Sequence variants of a minibinder against Death on curing protein

The starting design is a 74-residue minibinder that lays its β-sheet and a helix against Death on curing protein from Enterobacterales. The structures and the effects of each sequence change are all computed predictions, with nothing measured.

Target sequence: MIYFLSSQDIIGIHQRMIVAYGGLAGYADPGRIESMATRILNRHIYEGEDDIYILAAAYLLAIARGHCFNDANKRTAFASTALFLRRNGILLRFSPIHEQLTVSAAQGSLDVWHIAEALKQST

Starting binder sequence: MKEEVEILIFEEEVEGKKIKVEATLYYDPDKDMIEGEVALRDMKGKPLFFIPFFGFKDLEEAKRIVREILGLEN

Modelled complex:
């Protein structure tokens, strides 16, 4: 069974991130965050995606590109991805490559396959 | 209500790069569990990554997980 993130999980990570680092709190539209989280769940339920690293990469890509928050979207994307993997029994170890990975995801220069492979190499 | 139990502040070298680490550990009395987060910064204080984790039974297990996240000894 794969455990997914709710929009509340993602919003909560962002809030804790702002407490830790500072920055502009808040988000533009909570329904947008909920729709993004639902689309990733639907990749599993309706499209048959069972690869945990592909699903993790989907969170990274969607949150980094989605402009869901007023600030810290890239850092929230990586933290949410780490939480998803941890909830499913996988510990993602920090690596200096993760900063560039997240930047590239936000720019649209990496697909979910490349992101998933990079995440897997850090477990 | 969660209670902050400990803050660990130290510097580490990960894959040749020096970073500042702040690990914050909380006790959740409703779940009788420790949870935590790791806030990473460069040596100039620039935010790098925030890594949440949870589901450990005691403070020593939580400290071990912090080290494992950073690729340090187990």
């Amino acid at each position: 069974m794969i455990y997914f993130l709710s929009s509340q999980d993602i919003i909560g990570i962002h809030q804790r991130m702002i407490v830790a680092y500072g920055g502009l709190a808040g988000y533009a539209d909570p329904g947008r965050i909920e729709s993004m989280a639902t689309r990733i769940l639907n990749r599993h339920i309706y499209e048959g995606e069972d690869d945990i690293y592909i699903l993790a990469a989907a969170y990274l890509l969607a949150i980094a590109r989605g402009h869901c928050f007023n600030d810290a979207n890239k850092r929230t994307a990586f933290a949410s991805t780490a939480l998803f993997l941890r909830r499913n029994g996988i510990l993602l170890r920090f690596s200096p490559i993760h900063e560039q990975l997240t930047v590239s995801a936000a720019q649209g220069s990496l697909d979910v396959w490349h992101i998933a492979e990079a995440l897997k190499q850090s477990t | 209500m969660k209670e902050e139990v400990e803050i660990l502040i130290f510097e580490e070298e990960v894959e040749g790069k020096k970073i500042k680490v702040e690990a914050t550990l909380y006790y959740d009395p409703d779940k009788d569990m420790i949870e935590g987060e790791v806030a990473l910064r460069d040596m100039k204080g620039k935010p790098l990554f925030f890594i949440p984790f949870f589901g450990f039974k005691d403070l020593e297990e939580a400290k071990r997980i912090v080290r494992e996240i950073l690729g340090l000894e187990n």

The binder's fourth strand runs through the middle of the interface. Its Phe49 lies against target Phe78, Phe94, His98 and Glu99, its Phe50 sits among target Arg16, Met17, Ala20, Tyr21 and Ala79, and its Phe54 reaches target Leu83. On the third strand, binder Glu37 pairs with target Arg16, while binder Ala39, Leu40 and Arg41 gather around target Tyr21. The binder helix meets the target loop running from Leu91 to Phe94.

The variant carrying I19E and F50D is predicted to lose affinity relative to the start. Binder Ile19, on the second strand, only grazes target Phe94, whereas Phe50 covers a largely apolar patch. The mutant cannot be placed reliably on the target. Burying carboxylates is the likely cost, though the two substitutions cannot be separated.

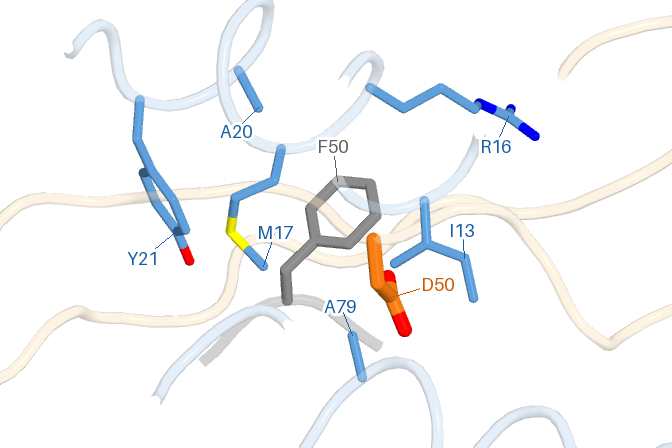
F50D laid onto the earlier pose, with the old side chain in gray, the new one in orange, and target Ile13, Arg16, Met17, Ala20, Tyr21 and Ala79 in blue. Dashes in these pictures mark polar contacts in a single prediction; some don't hold up in repeat predictions, and the text doesn't count them.

The modeled complex suggests that F49P, versus the starting design, loosens binding to the target. Proline removes both a backbone NH and the ring that meets target Phe78 and Phe94. No dependable pose emerges, so the contacts cannot tell us why it fares poorly in this sequence.

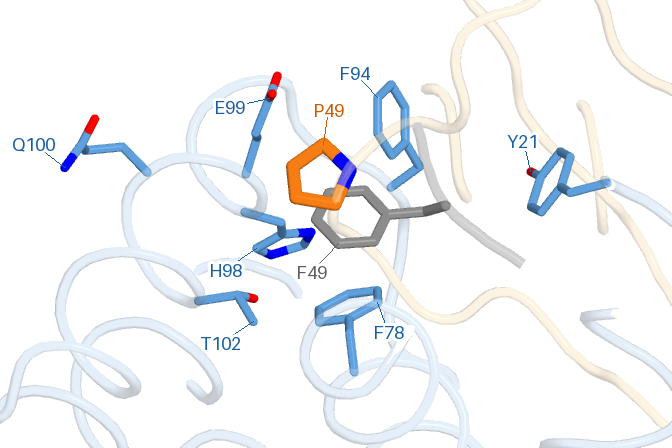
F49P laid onto the earlier pose, with target Tyr21, Phe78, Phe94, His98 and Glu99.

In this model, E37I appears to leave the binder worse at binding the target. Isoleucine generally suits a strand, but it cannot replace the salt bridge from binder Glu37 to target Arg16. That missing charge is a plausible cause, although the mutant's placement is uncertain.

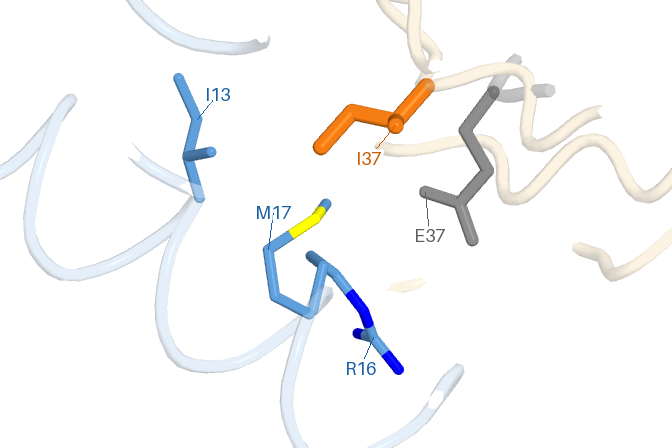
E37I beside target Ile13, Arg16 and Met17.

For F49Y with F50M, the predicted outcome is a loss of engagement with the target. One central binder ring gains a hydroxyl near target Phe78 and Phe94, and the other becomes a flexible chain beside target Met17 and Tyr21. Either could disturb the packing, but there is no trustworthy pose to inspect. The start remains the running best.

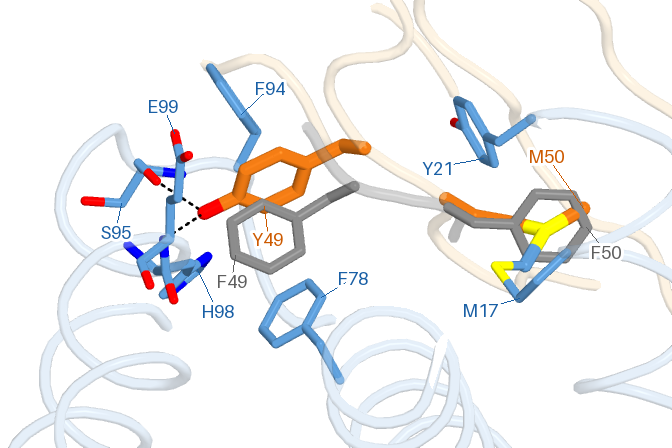
F49Y and F50M with target Met17, Tyr21, Phe78, Phe94, His98 and Glu99.

Consider F54E with E68K, a pair predicted to improve binding greatly. On the fourth strand, binder Glu54 keeps the contact with target Leu83 and adds a salt bridge to target Arg87. In the helix, binder Lys68 still rests on target Leu91 but gives up the glutamate's salt bridge to target Arg93. Binder Glu15 and Phe56 also pick up contacts with target Ser95 and Arg86, respectively. An acid suits this arginine-rich edge of the target, though neither substitution can take the credit alone. This mutant becomes the running best.

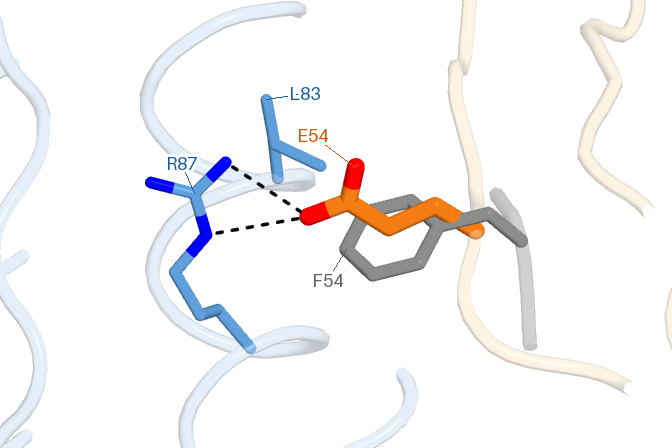
F54E beside target Leu83 and Arg87.

The E37D variant of this new binder is expected to keep about the same affinity. The shorter acid still forms the salt bridge to target Arg16 and now also lies against it. Binder Phe50 gains target Ile13, while a few contacts go, including a backbone hydrogen bond from binder Gly36 to target Arg16. Charge seems to matter more than reach here, and the running best keeps Glu37.

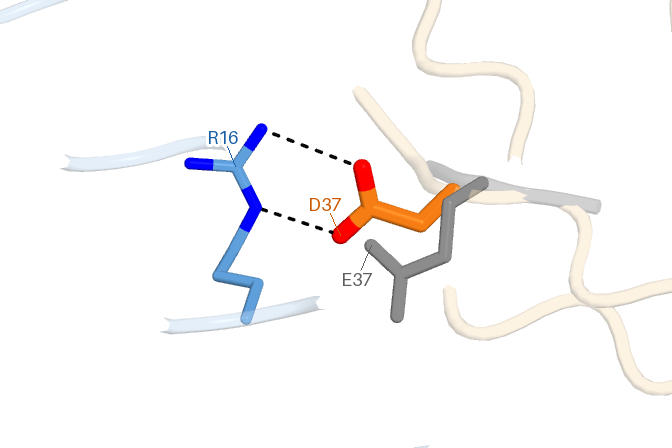
E37D beside target Arg16.

The modeled complex suggests that E15R with F50I, versus the running best, loosens binding sharply. Binder Glu15, in a loop, hydrogen bonds to target Ser95 and touches target Pro96, an arrangement arginine may not reproduce. At binder position 50, a branched isoleucine is hydrophobic but probably covers less of the patch around target Met17 and Tyr21 than a flat ring does. Without a reliable pose, both explanations remain inferences.

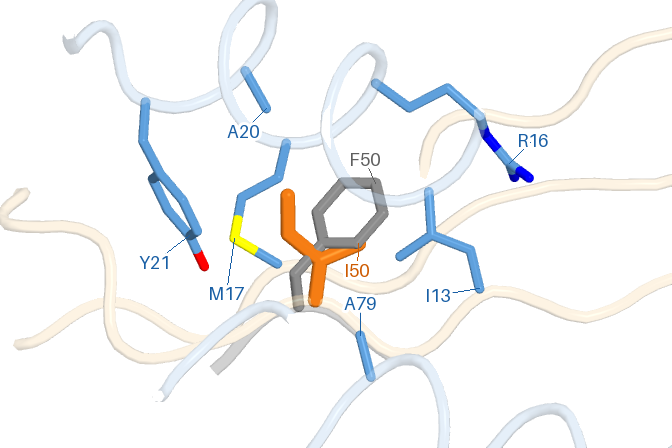
F50I laid onto the earlier pose, among target Ile13, Arg16, Met17, Ala20, Tyr21 and Ala79.

In this model, K17Q appears to make the binder poorer at holding the target. Binder Lys17, on the second strand, leans on target Pro96, while glutamine finds no lasting partner. Binder Glu15 also lets go of target Ser95, and binder Ile19 of target Phe94, so the lysine may help seat this whole edge against the target loop.

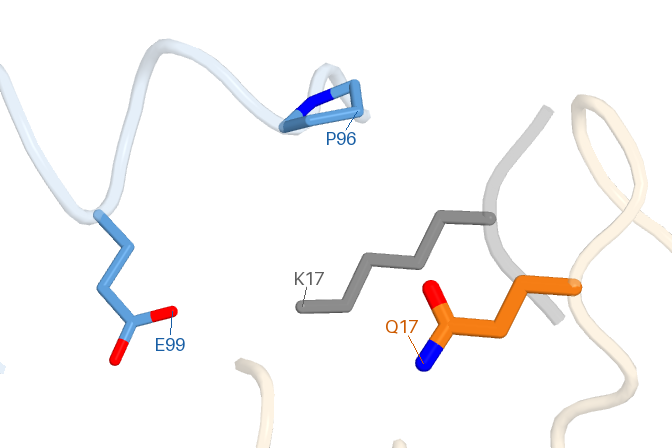
K17Q with target Pro96 and Glu99.

The computed outcome of I19T with K68A is a large loss of engagement. In the running best, binder Ile19 touches target Phe94 and binder Lys68 lies along target Leu91. Both substitutions remove hydrocarbon facing the same target loop, which may explain the result, but the mutant's position is too uncertain to confirm it.

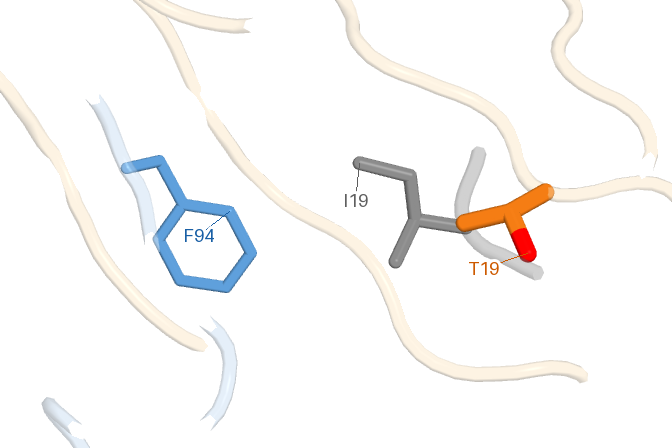
I19T laid onto the earlier pose, beside target Phe94.

Consider F56A, which is predicted to improve binding. Binder Phe56, on the fourth strand, rests against target Arg86. Alanine hardly reaches that arginine, but neighboring binder Gly55 now makes a backbone hydrogen bond to it. Removing the ring presumably lets the main chain and the arginine approach each other. F56A joins F54E and E68K in the running best.

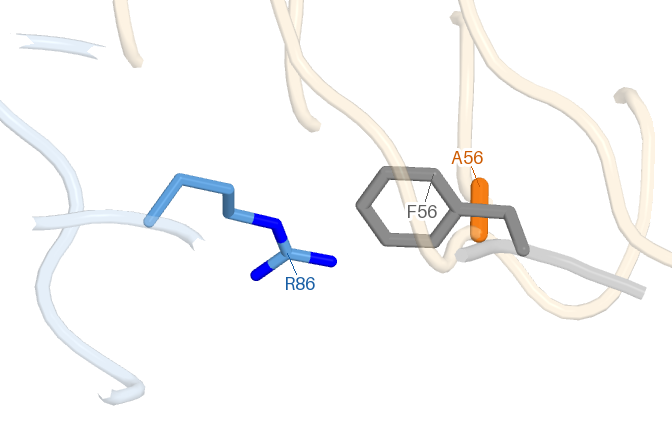
F56A beside target Arg86.

The variant with R41I and F49Y is predicted to lose a great deal of affinity. Binder Ile41 still touches target Tyr21 but cannot make the arginine's hydrogen bond to the backbone of target Ala20. Binder Tyr49 keeps the phenylalanine's contacts and adds hydrogen bonds to the backbone of target His98 and Glu99, and binder Lys46 gains a salt bridge to that glutamate. Meanwhile, binder Glu15 and Lys17 lose target Ser95 and Pro96, respectively. The new polar contacts apparently do not repay the losses, and either substitution could be responsible.

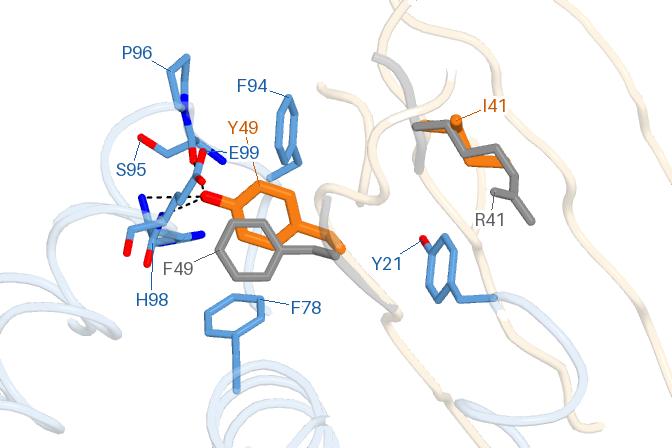
F49Y and R41I with target Tyr21, Phe78, Phe94, Ser95, Pro96, His98 and Glu99.

The modeled complex suggests that F49I with P52D binds far more loosely than the running best. Binder Ile49 keeps the same partners as phenylalanine. Further along the strand, binder Asp52 still touches target Ile13 but trades the proline's contact with target Ala79 for a salt bridge to target Arg16, which loses its hydrogen bond to binder Gly36. A charge in this apolar spot may cost more than the bridge returns, though Ile49 may contribute too.

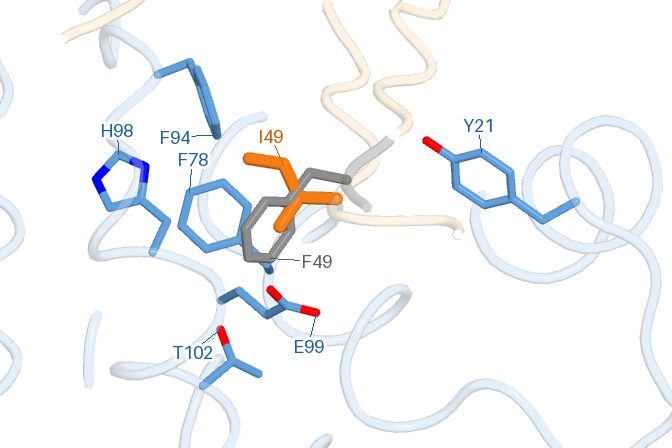
F49I among target Tyr21, Phe78, Phe94, His98, Glu99 and Thr102.

In this model, E37N with A39R appears to weaken binding. Binder Asn37 holds target Arg16 with a hydrogen bond in place of the salt bridge. Binder Arg39 stays on target Tyr21 and bonds to the backbone of target Ala20, but binder Arg41 loses its own bond there, so that interaction merely changes hands. Binder Pro47 and Pro52 also slip off target Arg75 and Ile13. Little seems to offset the lost charge pair.

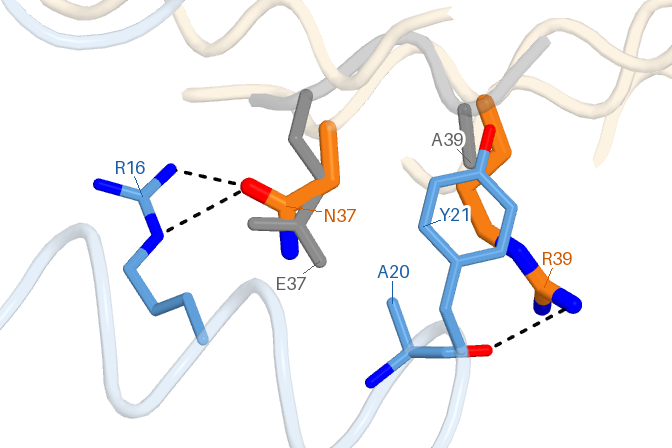
A39R and E37N with target Arg16, Ala20 and Tyr21.

For K46Q with E73D, the predicted outcome is reduced engagement. Both are binder loop positions, and neither holds a persistent target contact in the running best or in the mutant. The backbone hydrogen bond from binder Gly36 to target Arg16 disappears, but the contacts do not really explain this result.

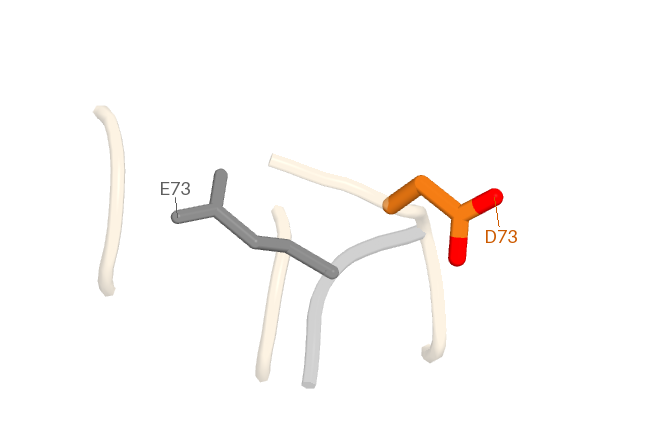
E73D, with no target residue close enough to be drawn.

Consider E37K with N74L, which is expected to worsen binding severely. Binder Lys37 puts a positive charge where glutamate paired with target Arg16, while Asn74, at the binder's C terminus, has no regular contact to lose. Repulsion is the natural reading, although the substitutions come together and the mutant has no well-defined pose.

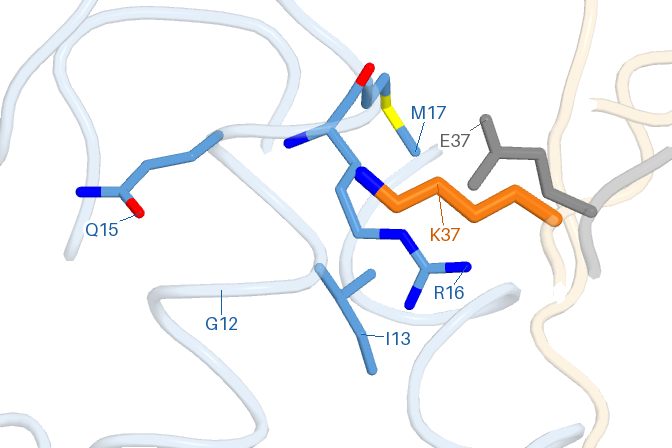
E37K laid onto the earlier pose, near target Gly12, Ile13, Gln15, Arg16 and Met17.

The variant combining E37D and F49P is predicted to gain affinity. Binder Asp37 keeps the salt bridge to target Arg16 and also lies against it. Binder Pro49 gives up target His98 and Glu99 but retains target Phe78 and Phe94 and the backbone hydrogen bond to target Tyr21. Around it, binder Leu48 adds a backbone hydrogen bond to that tyrosine, binder Lys46 pairs with target Glu99, and binder Phe50 regains target Ala79.

Both substitutions are carried forward. Alone, F49P was unfavorable in the starting design and E37D was neutral in a later one, so the benefit seems to depend on context. Proline may fit once the rest of the strand is better anchored, or it may need Asp37, and these mutants cannot distinguish the two.

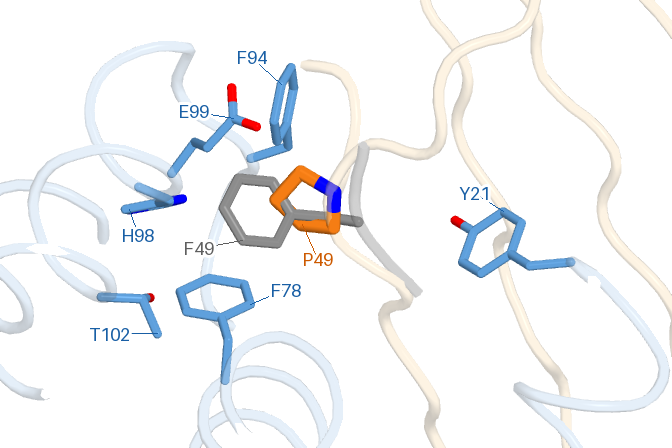
F49P among target Tyr21, Phe78, Phe94, His98, Glu99 and Thr102.

The best design overall carries E37D, F49P, F54E, F56A and E68K. It has a confidently modeled interface and is predicted to bind far better than the start.

Final binder sequence: MKEEVEILIFEEEVEGKKIKVEATLYYDPDKDMIEGDVALRDMKGKPLPFIPFEGAKDLEEAKRIVRKILGLEN

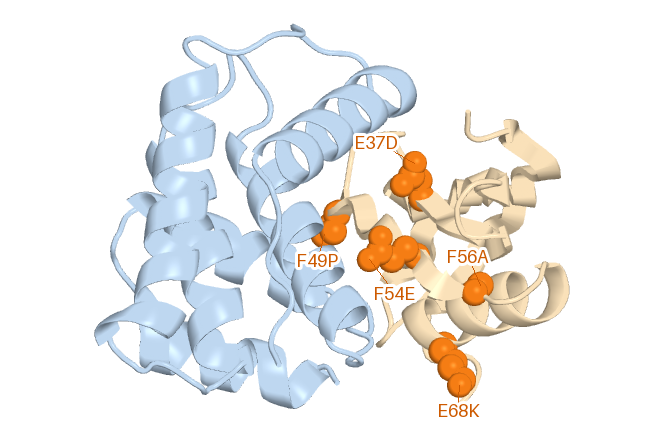
The whole final complex, with the target in pale blue, the binder in pale orange, and side chains that differ from the start as orange spheres.

Against this target, the predictions favor an apolar center with an acid on each flank. Binder positions 49 to 52 form the center, covering target Met17, Tyr21, Phe78, Ala79 and Phe94. Phenylalanine is preferred at 50, although its replacements all came with a second substitution. Position 49 takes phenylalanine or, in the final context, proline, and both mutants with tyrosine there fare worse. On the flanks, the favored residues are aspartate or glutamate at binder position 37, facing target Arg16, and glutamate at 54, facing target Arg87 and introduced alongside Lys68. A small side chain at binder position 56 is preferred beside target Arg86.

The predictions also favor keeping binder Glu15, Lys17, Ile19 and Lys68 along the target loop from Leu91 toward Pro96, and binder Arg41 by the backbone of target Ala20, though of these only Lys17 was changed alone. They argue against acids at the apolar binder positions 19, 50 and 52, and against a neutral or positive residue at 37. An added hydrogen bond or salt bridge is best judged together with the contacts lost around it.